Side-chain substitutions in a minibinder against holo-[acyl-carrier-protein] synthase

The surface of holo-[acyl-carrier-protein] synthase covered by this binder was made mostly of helices and adjoining loops, with exposed phenylalanines and leucines lying among charged side chains. The binder, a 66-residue miniprotein, met it mainly through its third and fourth helices. All structures and binding outcomes described here came from computation, and none was measured.

Target sequence: MVYGIGCDLCSIARMEKSLLGPHGAVFARRVFGPAEQAALGLPLAEEEGTARRTAHTVASAAADFAAKEAFLKAAGTGLREPFSLCEIEAVRLPGGAPAYRFSGRSAQWVEARRLRAHLSLSHEDGMAMAYCILETET

Starting binder: QSSKKYSVADLANLDLSSKKDRKKFKKIAKEIAKQRGDEELVDMIDDLDEDDIYQYKRIFYLLQGQ

Folding the sequences together gives this model.
């Protein structure tokens, strides 16, 4: 049974501004979980000279951020359940398929409701998109 | 003096397309962050570009998850 559905768009350029700005390290630590930070190489190093690696990181971070927002919309809790974004991780399975990984209070919330979360990611023309379906285990 | 205790709900009613409401957002968000003792978030709010609506949305999400 579908519990909720959500989607979100995240500008890759705006994600770049957030990650490379004066508070980029704080932003990265609070928004992205340990698995995401390790996979993406966050926070970004100031002296990194490989523009292509940074571009890949920013695009992936935008997709992961959109995944978090898509989950919040699918959960439909508003302010009643204040989720921490770093607990809602987007990871890649063997073969490259995206999946959610929950930790902390967010994992407890999902487990208590016996929900399965499904994730699809795409990006084109400077925008990353995420689509989340939450379904109940009948 | 009496001080108003703000919550994240007080931010949800603001129209971020309005410059007046963006100034109010910044003030309220900073007071919430101070009440939580979150000095990193206070500094982030102090440094936001007041004409960049997406920085306000980012702050809102960081406060919402606390």
């Amino acid at each position: 049974m579908v519990y909720g559905i959500g989607c979100d768009l995240c500008s890759i350029a705006r994600m770049e501004k957030s990650l490379l700005g004066p508070h980029g390290a704080v932003f990265a630590r609070r928004v992205f979980g340990p698995a995401e930070q390790a996979a993406l190489g966050l926070p970004l190093a100031e002296e990194e000279g490989t523009a292509r690696r940074t571009a890949h990181t920013v695009a992936s971070a935008a997709a992961d951020f959109a995944a978090k927002e898509a989950f919040l919309k699918a959960a439909g809790t508003g302010l009643r359940e204040p989720f921490s974004l770093c607990e809602i991780e987007a990871v890649r399975l063997p073969g490259g398929a995206p999946a959610y990984r929950f930790s902390g209070r967010s994992a407890q919330w999902v487990e208590a409701r016996r929900l399965r979360a499904h994730l699809s990611l795409s990006h084109e023309d400077g925008m990353a998109m995420a689509y989340c379906i939450l379904e109940t285990e009948t | 003096q009496s001080s108003k205790k703000y919550s994240v709900a007080d931010l949800a009613n603001l129209d971020l397309s309005s410059k007046k409401d963006r100034k109010k957002f910044k003030k309220i968000a900073k007071e919430i962050a101070k009440q939580r003792g979150d000095e990193e978030l206070v500094d982030m709010i102090d440094d936001l570009d007041e004409d960049d609506i997406y920085q306000y949305k980012r702050i809102f999400y960081l406060l919402q998850g606390q």

Each design was made from the parent sequence, meaning the best one up to that point, and was compared with it. Substitutions always refer to binder residues.

1. Y61->F, in helix 4, had a neutral predicted effect. The tyrosine had rested against the target's E69 and L85, and phenylalanine kept both while also reaching L72. Elsewhere, binder L62 settled against target R30. The two rings differ only by a hydroxyl, which appeared dispensable in this setting. The parent sequence stayed as it was.

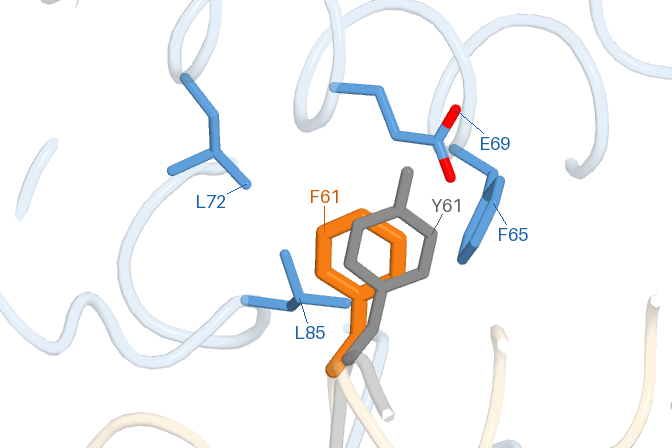
Y61->F beside target F65, E69, L72 and L85, with the old side chain in gray, the new one in orange and target residues in blue. These views use one predicted model apiece and draw its polar contacts as dashes; only those that persist from model to model count as bonds in the text.

2. For D47->N, in helix 3, the predicted effect was negative. Aspartate had both hydrogen-bonded to the target's H23 and leaned against it, whereas asparagine only grazed it. Binder D43 picked up a hydrogen bond to that histidine, but this did not make up the difference. Since the amide is nearly the same size, the charged carboxylate was probably the better partner for H23. The substitution was dropped.

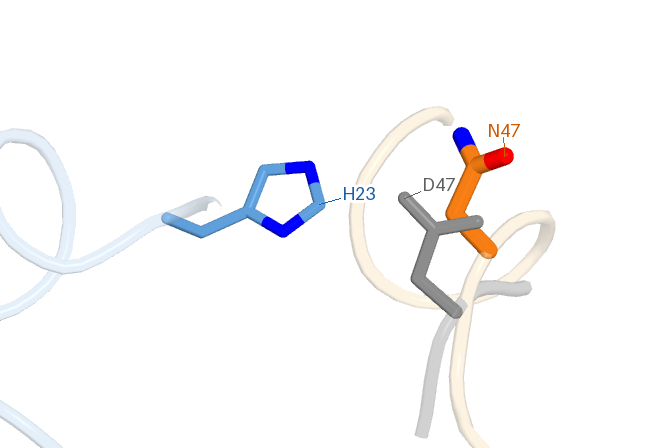
D47->N and target H23.

3. L41->P in helix 3 and Y61->M in helix 4 together gave a negative predicted effect, and neither was kept. Position 41 hardly reached the target's R30 with either side chain. Methionine at 61 held on to target L85 but lost the tyrosine's packing against E69. That loss may have mattered, though proline also tends to disrupt a helix, so the cost could not be assigned to either change.

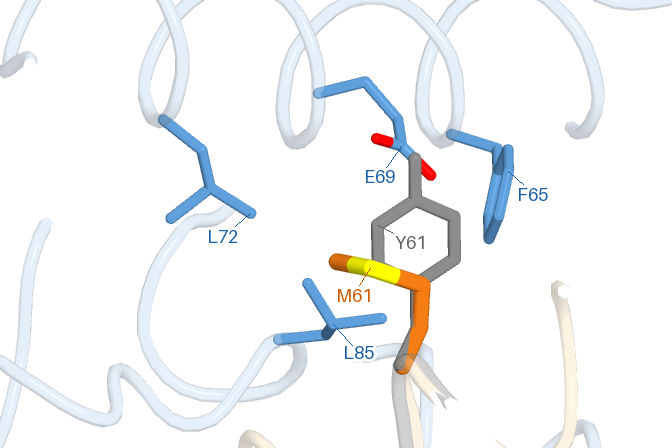
Y61->M with target F65, E69, L72 and L85.

4. The helix 3 pair M44->L and D47->L was also negative in its predicted effect. Methionine had lain across the target's H23, V26 and F27, with the aspartate bonded to H23. After the change, the binder docked differently: L44 met target F27, V31, F65 and L85, while L47 met R14, M15, F27 and F65. The leucines found hydrophobic partners, but both positions left H23, and the new arrangement apparently offered less than the old. The pair was discarded.

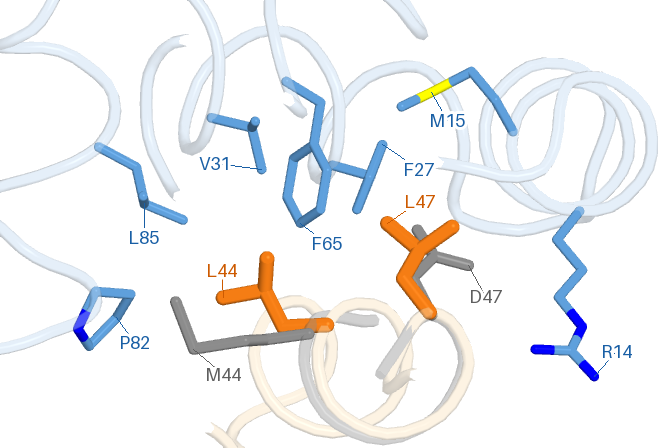
M44->L and D47->L, with the old binder overlaid on the new pose, near target R14, M15, F27, V31, F65, P82 and L85.

5. With R58->V and L62->I, both in helix 4, the predicted effect was strongly positive. Arginine had hydrogen-bonded to the target's S18 and lain against F27. Valine gave up the bond but fitted against both F27 and F65. At 62, leucine had only brushed target R30 and V31, while isoleucine sat firmly on R30. Binder Y54 also reached target F65, and binder Q64 moved from target L79 to P82. A compact nonpolar group plausibly suited the two phenylalanines better than a long charged one, especially near the target's own arginines, but neither substitution was tested alone. This design became the parent sequence.

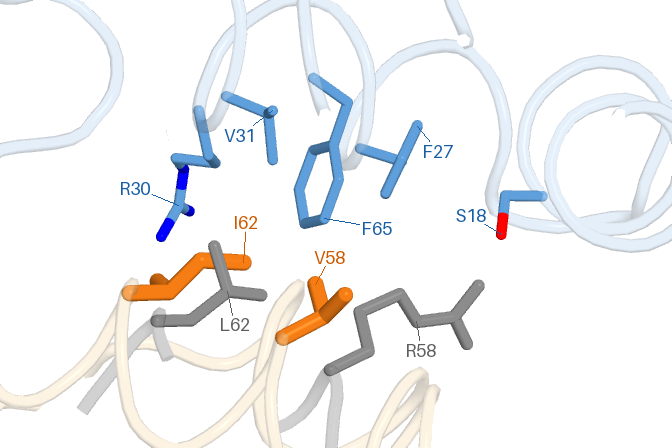
R58->V and L62->I among target S18, F27, R30, V31 and F65.

6. Y61->V produced a negative predicted effect. In the new parent sequence, the tyrosine hydrogen-bonded to the target's E69 and lay against E69, L72 and L85. Valine retained only L85, and the salt bridge from binder K57 to target E69 disappeared. Binder Q64 gained contact with target L79 and a hydrogen bond to the G78 backbone, without rescuing the design. Valine was probably too short to span this site, and tyrosine stayed.

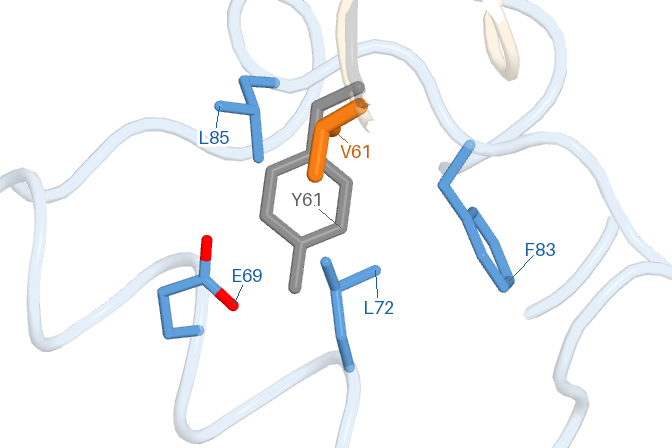
Y61->V with target E69, L72, F83 and L85.

7. Combining L41->M in helix 3 with D52->I in the loop before helix 4 had a negative predicted effect. Methionine made fuller contact with the target's R30 than leucine had. Isoleucine, however, lost the aspartate's salt bridge to target R14 and scarcely touched that residue. The hydrogen bond from binder Y61 to target E69 also went. Removing an acid from beside an arginine was a plausible cause, although the paired changes left this open. Neither was carried forward.

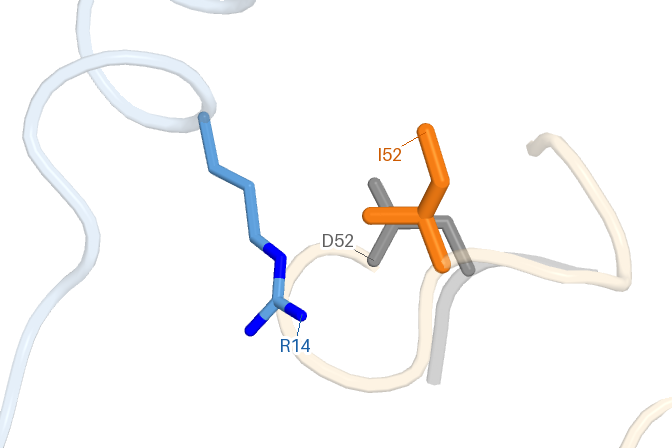
D52->I and target R14.

8. On its own, L41->E had a negative predicted effect. Leucine had made only glancing contact with the target's R30, and glutamate formed a salt bridge with it, so the contacts did not explain the result. Binder D38 and E40 had paired with that arginine in the starting design, and another acid may have crowded them. Leucine might also have supported the binder's own fold. It remained in place.

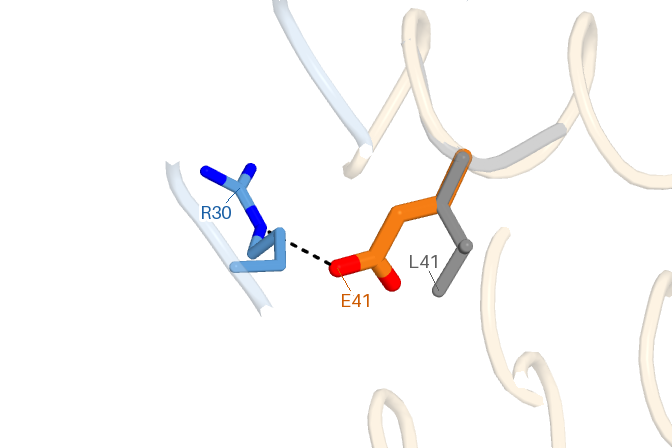
L41->E and target R30.

9. The predicted effect of I62->Y was strongly negative. Tyrosine preserved isoleucine's packing against the target's R30 and even added a hydrogen bond to it, so the contacts alone gave no reason for the drop. One possibility was that the large ring fitted poorly in a space suited to a smaller aliphatic side chain. The parent sequence kept isoleucine.

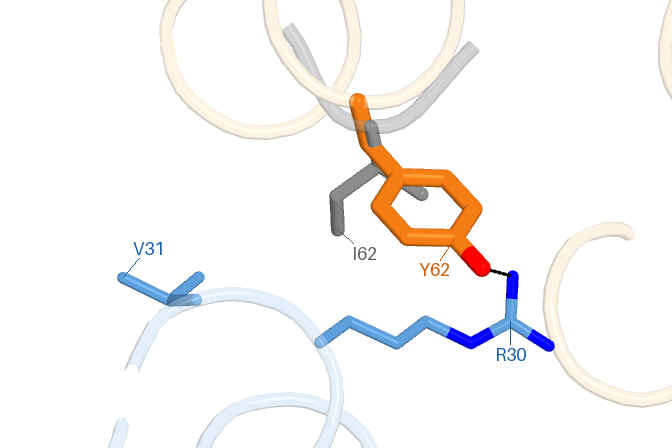
I62->Y beside target R30 and V31.

10. Y61->I came out with a negative predicted effect and was set aside. Like valine, isoleucine touched only the target's L85, giving up tyrosine's packing on E69 and L72 and its hydrogen bond to E69. Binder K57 again lost its salt bridge to target E69, and binder V58 came away from target F65. Valine and isoleucine both branch right next to the backbone, which suggested that this shape sat badly here.

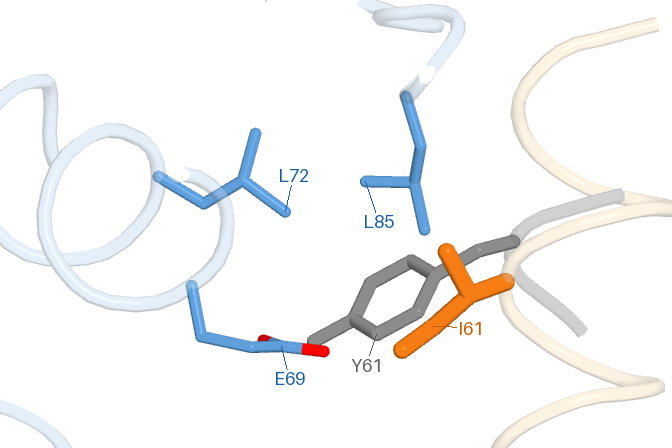
Y61->I with target E69, L72 and L85.

11. M44->Q, in helix 3, had a large negative predicted effect. Methionine had bridged the target's H23 and F27, but glutamine touched only H23. The hydrogen bond between binder Y61 and target E69 was lost too. The two side chains are similar in length, so polarity was the likely problem: an amide is a poor replacement for a thioether against a phenylalanine ring. Methionine was retained.

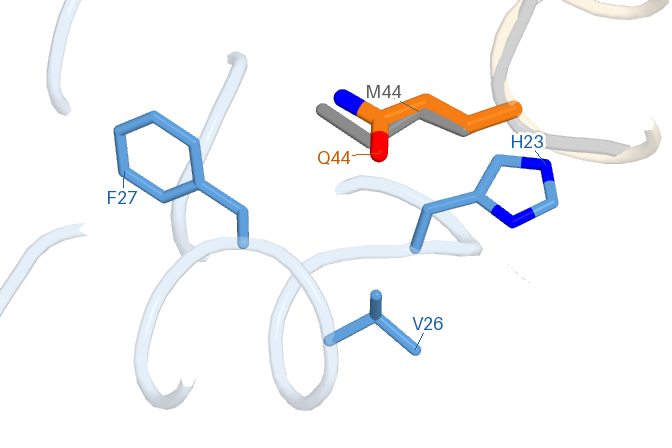
M44->Q near target H23, V26 and F27.

12. For Y54->F, in helix 4, the predicted effect was positive. Tyrosine had rested on the target's R14 and F65. Phenylalanine kept these and added C10 and F27. Without a hydroxyl needing water or a hydrogen-bond partner, the ring could presumably settle further into this largely nonpolar hollow. The design took over as the parent sequence.

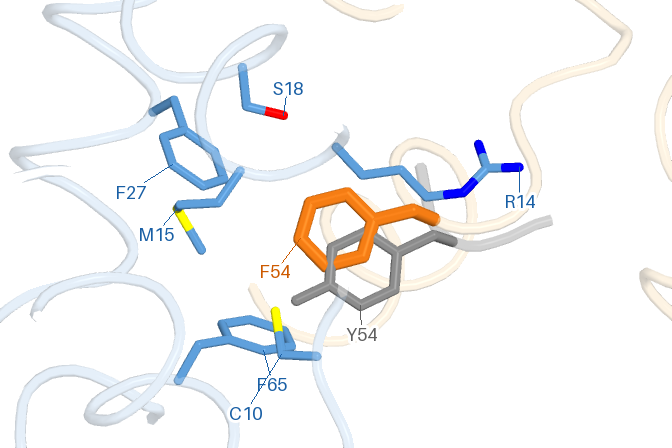
Y54->F among target C10, R14, M15, S18, F27 and F65.

13. D38->H, in the loop before helix 3, and E40->K, within that helix, had a negative predicted effect as a pair. The aspartate had formed a salt bridge with the target's R30, and the glutamate with both R29 and R30. Histidine barely reached R30, while lysine kept only the glutamate's packing on target V26. Binder I62 gained contact with target V31, and binder F54 lost target F27. Stripping the acids from a basic patch probably accounted for the result, though their separate contributions were unknown. Both acids stayed.

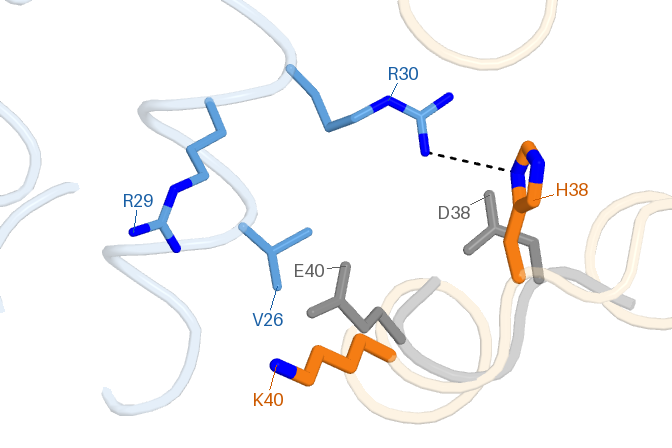
E40->K and D38->H facing target V26, R29 and R30.

14. When L41->K was combined with I62->A, the predicted effect was strongly negative. Lysine put a positive charge close to the target's R30, which leucine had merely brushed. Alanine gave up isoleucine's packing on that arginine and only skimmed it and V26. Binder E40 and D52 lost their salt bridges to target R30 and K17, respectively, and binder D47 no longer lay against target H23. Charge repulsion and lost packing could both have contributed. The design was not carried forward.

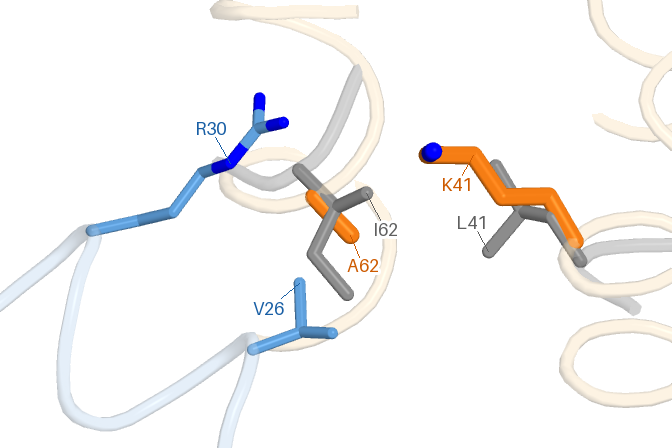
I62->A and L41->K, with the old binder overlaid on the new pose, near target V26 and R30.

15. Y61->L gave a positive predicted effect. Tyrosine had contacted the target's F65, E69, L72 and L85 and hydrogen-bonded to E69, whereas leucine simply packed against E69 and L85. Around it, binder D49 and D52 came to rest on target K17 and R14, respectively, and binder Q64 bonded to the target's G78 backbone. Lost were the salt bridge from binder D52 to target K17 and the packing of binder F60 on target L79 and binder Q64 on target P82. These trades did not clearly explain the gain. Still, leucine kept the E69 contact that methionine, valine and isoleucine had lost, perhaps because it branches farther out, and it did so with less bulk than a ring. This became the parent sequence.

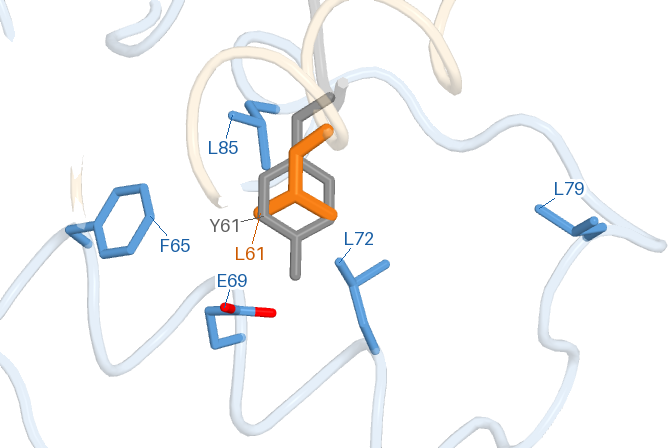
Y61->L with target F65, E69, L72, L79 and L85.

16. The predicted effect of L14->Y, in a binder loop, was neutral. Neither side chain made lasting contact with the target, which probably explained the indifference. Farther away, binder D52 regained its salt bridge to target K17 and binder Q55 bonded to target S18, while binder D49 and D52 stopped packing on target K17 and R14. Leucine was kept.

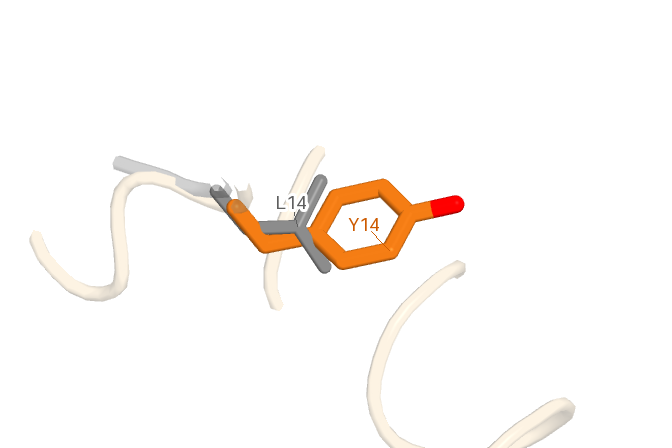
L14->Y, with no target residue close enough to be drawn.

17. A9->E, in helix 1, had no appreciable predicted effect. Alanine had been just within reach of the target's L79, and the longer glutamate lay against it. A charged side chain touching a leucine at the edge of the interface presumably added little. The parent sequence was unchanged.

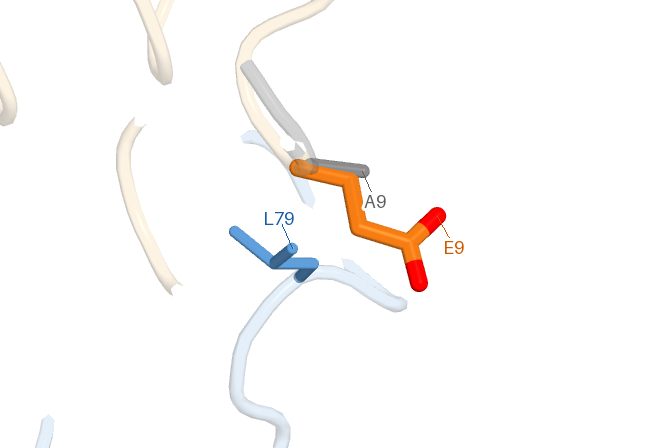
A9->E and target L79.

18. With I53->P, at the start of helix 4, the predicted effect was again neutral. Both residues only grazed the target's R14, so little contact was at stake. Proline is often tolerated in the first turn of a helix, which may be why it did no harm. It was not adopted.

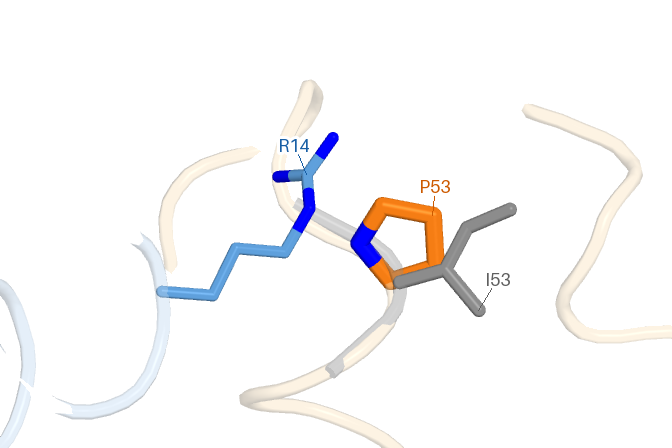
I53->P and target R14.

19. F54->L was neutral in its predicted effect. Leucine kept phenylalanine's contacts with the target's C10, R14, M15 and F65, but not F27. Meanwhile, binder M44 reached target V26, binder I53 settled on target R14, and binder V58 met target V31. The hollow seemed to accept a sizeable nonpolar side chain whether or not it was aromatic. Phenylalanine stayed.

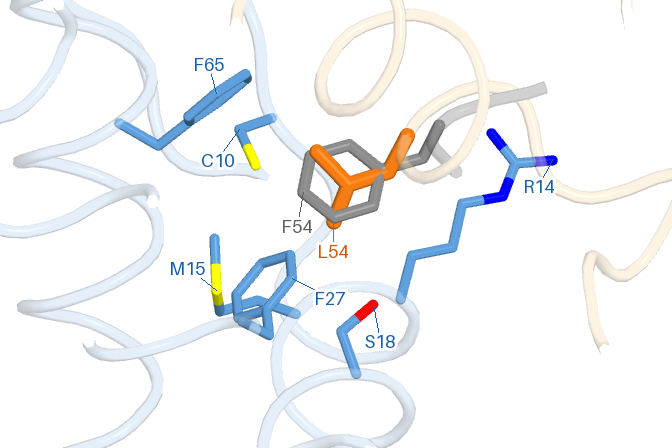
F54->L among target C10, R14, M15, S18, F27 and F65.

The best sequence overall was design 15, carrying Y54->F, R58->V, Y61->L and L62->I. Relative to the starting binder, their combined predicted effect was strongly positive, and the interface was modelled with confidence.

Final binder: QSSKKYSVADLANLDLSSKKDRKKFKKIAKEIAKQRGDEELVDMIDDLDEDDIFQYKVIFLILQGQ

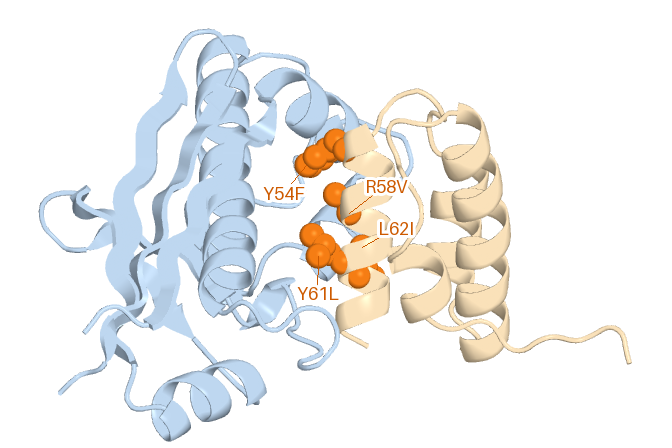
The whole final complex, with the target in pale blue, the binder in pale orange and the side chains that differ from the start as orange spheres.

For this target, the predictions favored a nonpolar center with acids around its rim. Binder position 54 wanted phenylalanine or leucine in the hollow formed by target C10, R14, M15 and F65. Methionine at 44 covered target H23 and F27. Valine at 58, against target F27 and F65, and isoleucine at 62, against target R30, were favored as a pair. At 61, leucine did best against target E69 and L85, ahead of tyrosine.

Around the rim, the predictions favored keeping binder D38 and E40 by the target's R29 and R30, D47 by H23, and D52 by R14. The final model also paired binder D49 with target K17 and binder K57 with target E69, though neither binder residue was varied.

The computed results argued against glutamine at 44, asparagine at 47, valine or isoleucine at 61, and tyrosine at 62. They also disfavored designs that removed rim acids or placed lysine near the target's arginines, and every design that replaced binder L41 fared worse. An added salt bridge or hydrogen bond was not enough to improve a prediction: the gains all came from designs that replaced polar groups on helix 4 with well-fitting nonpolar side chains.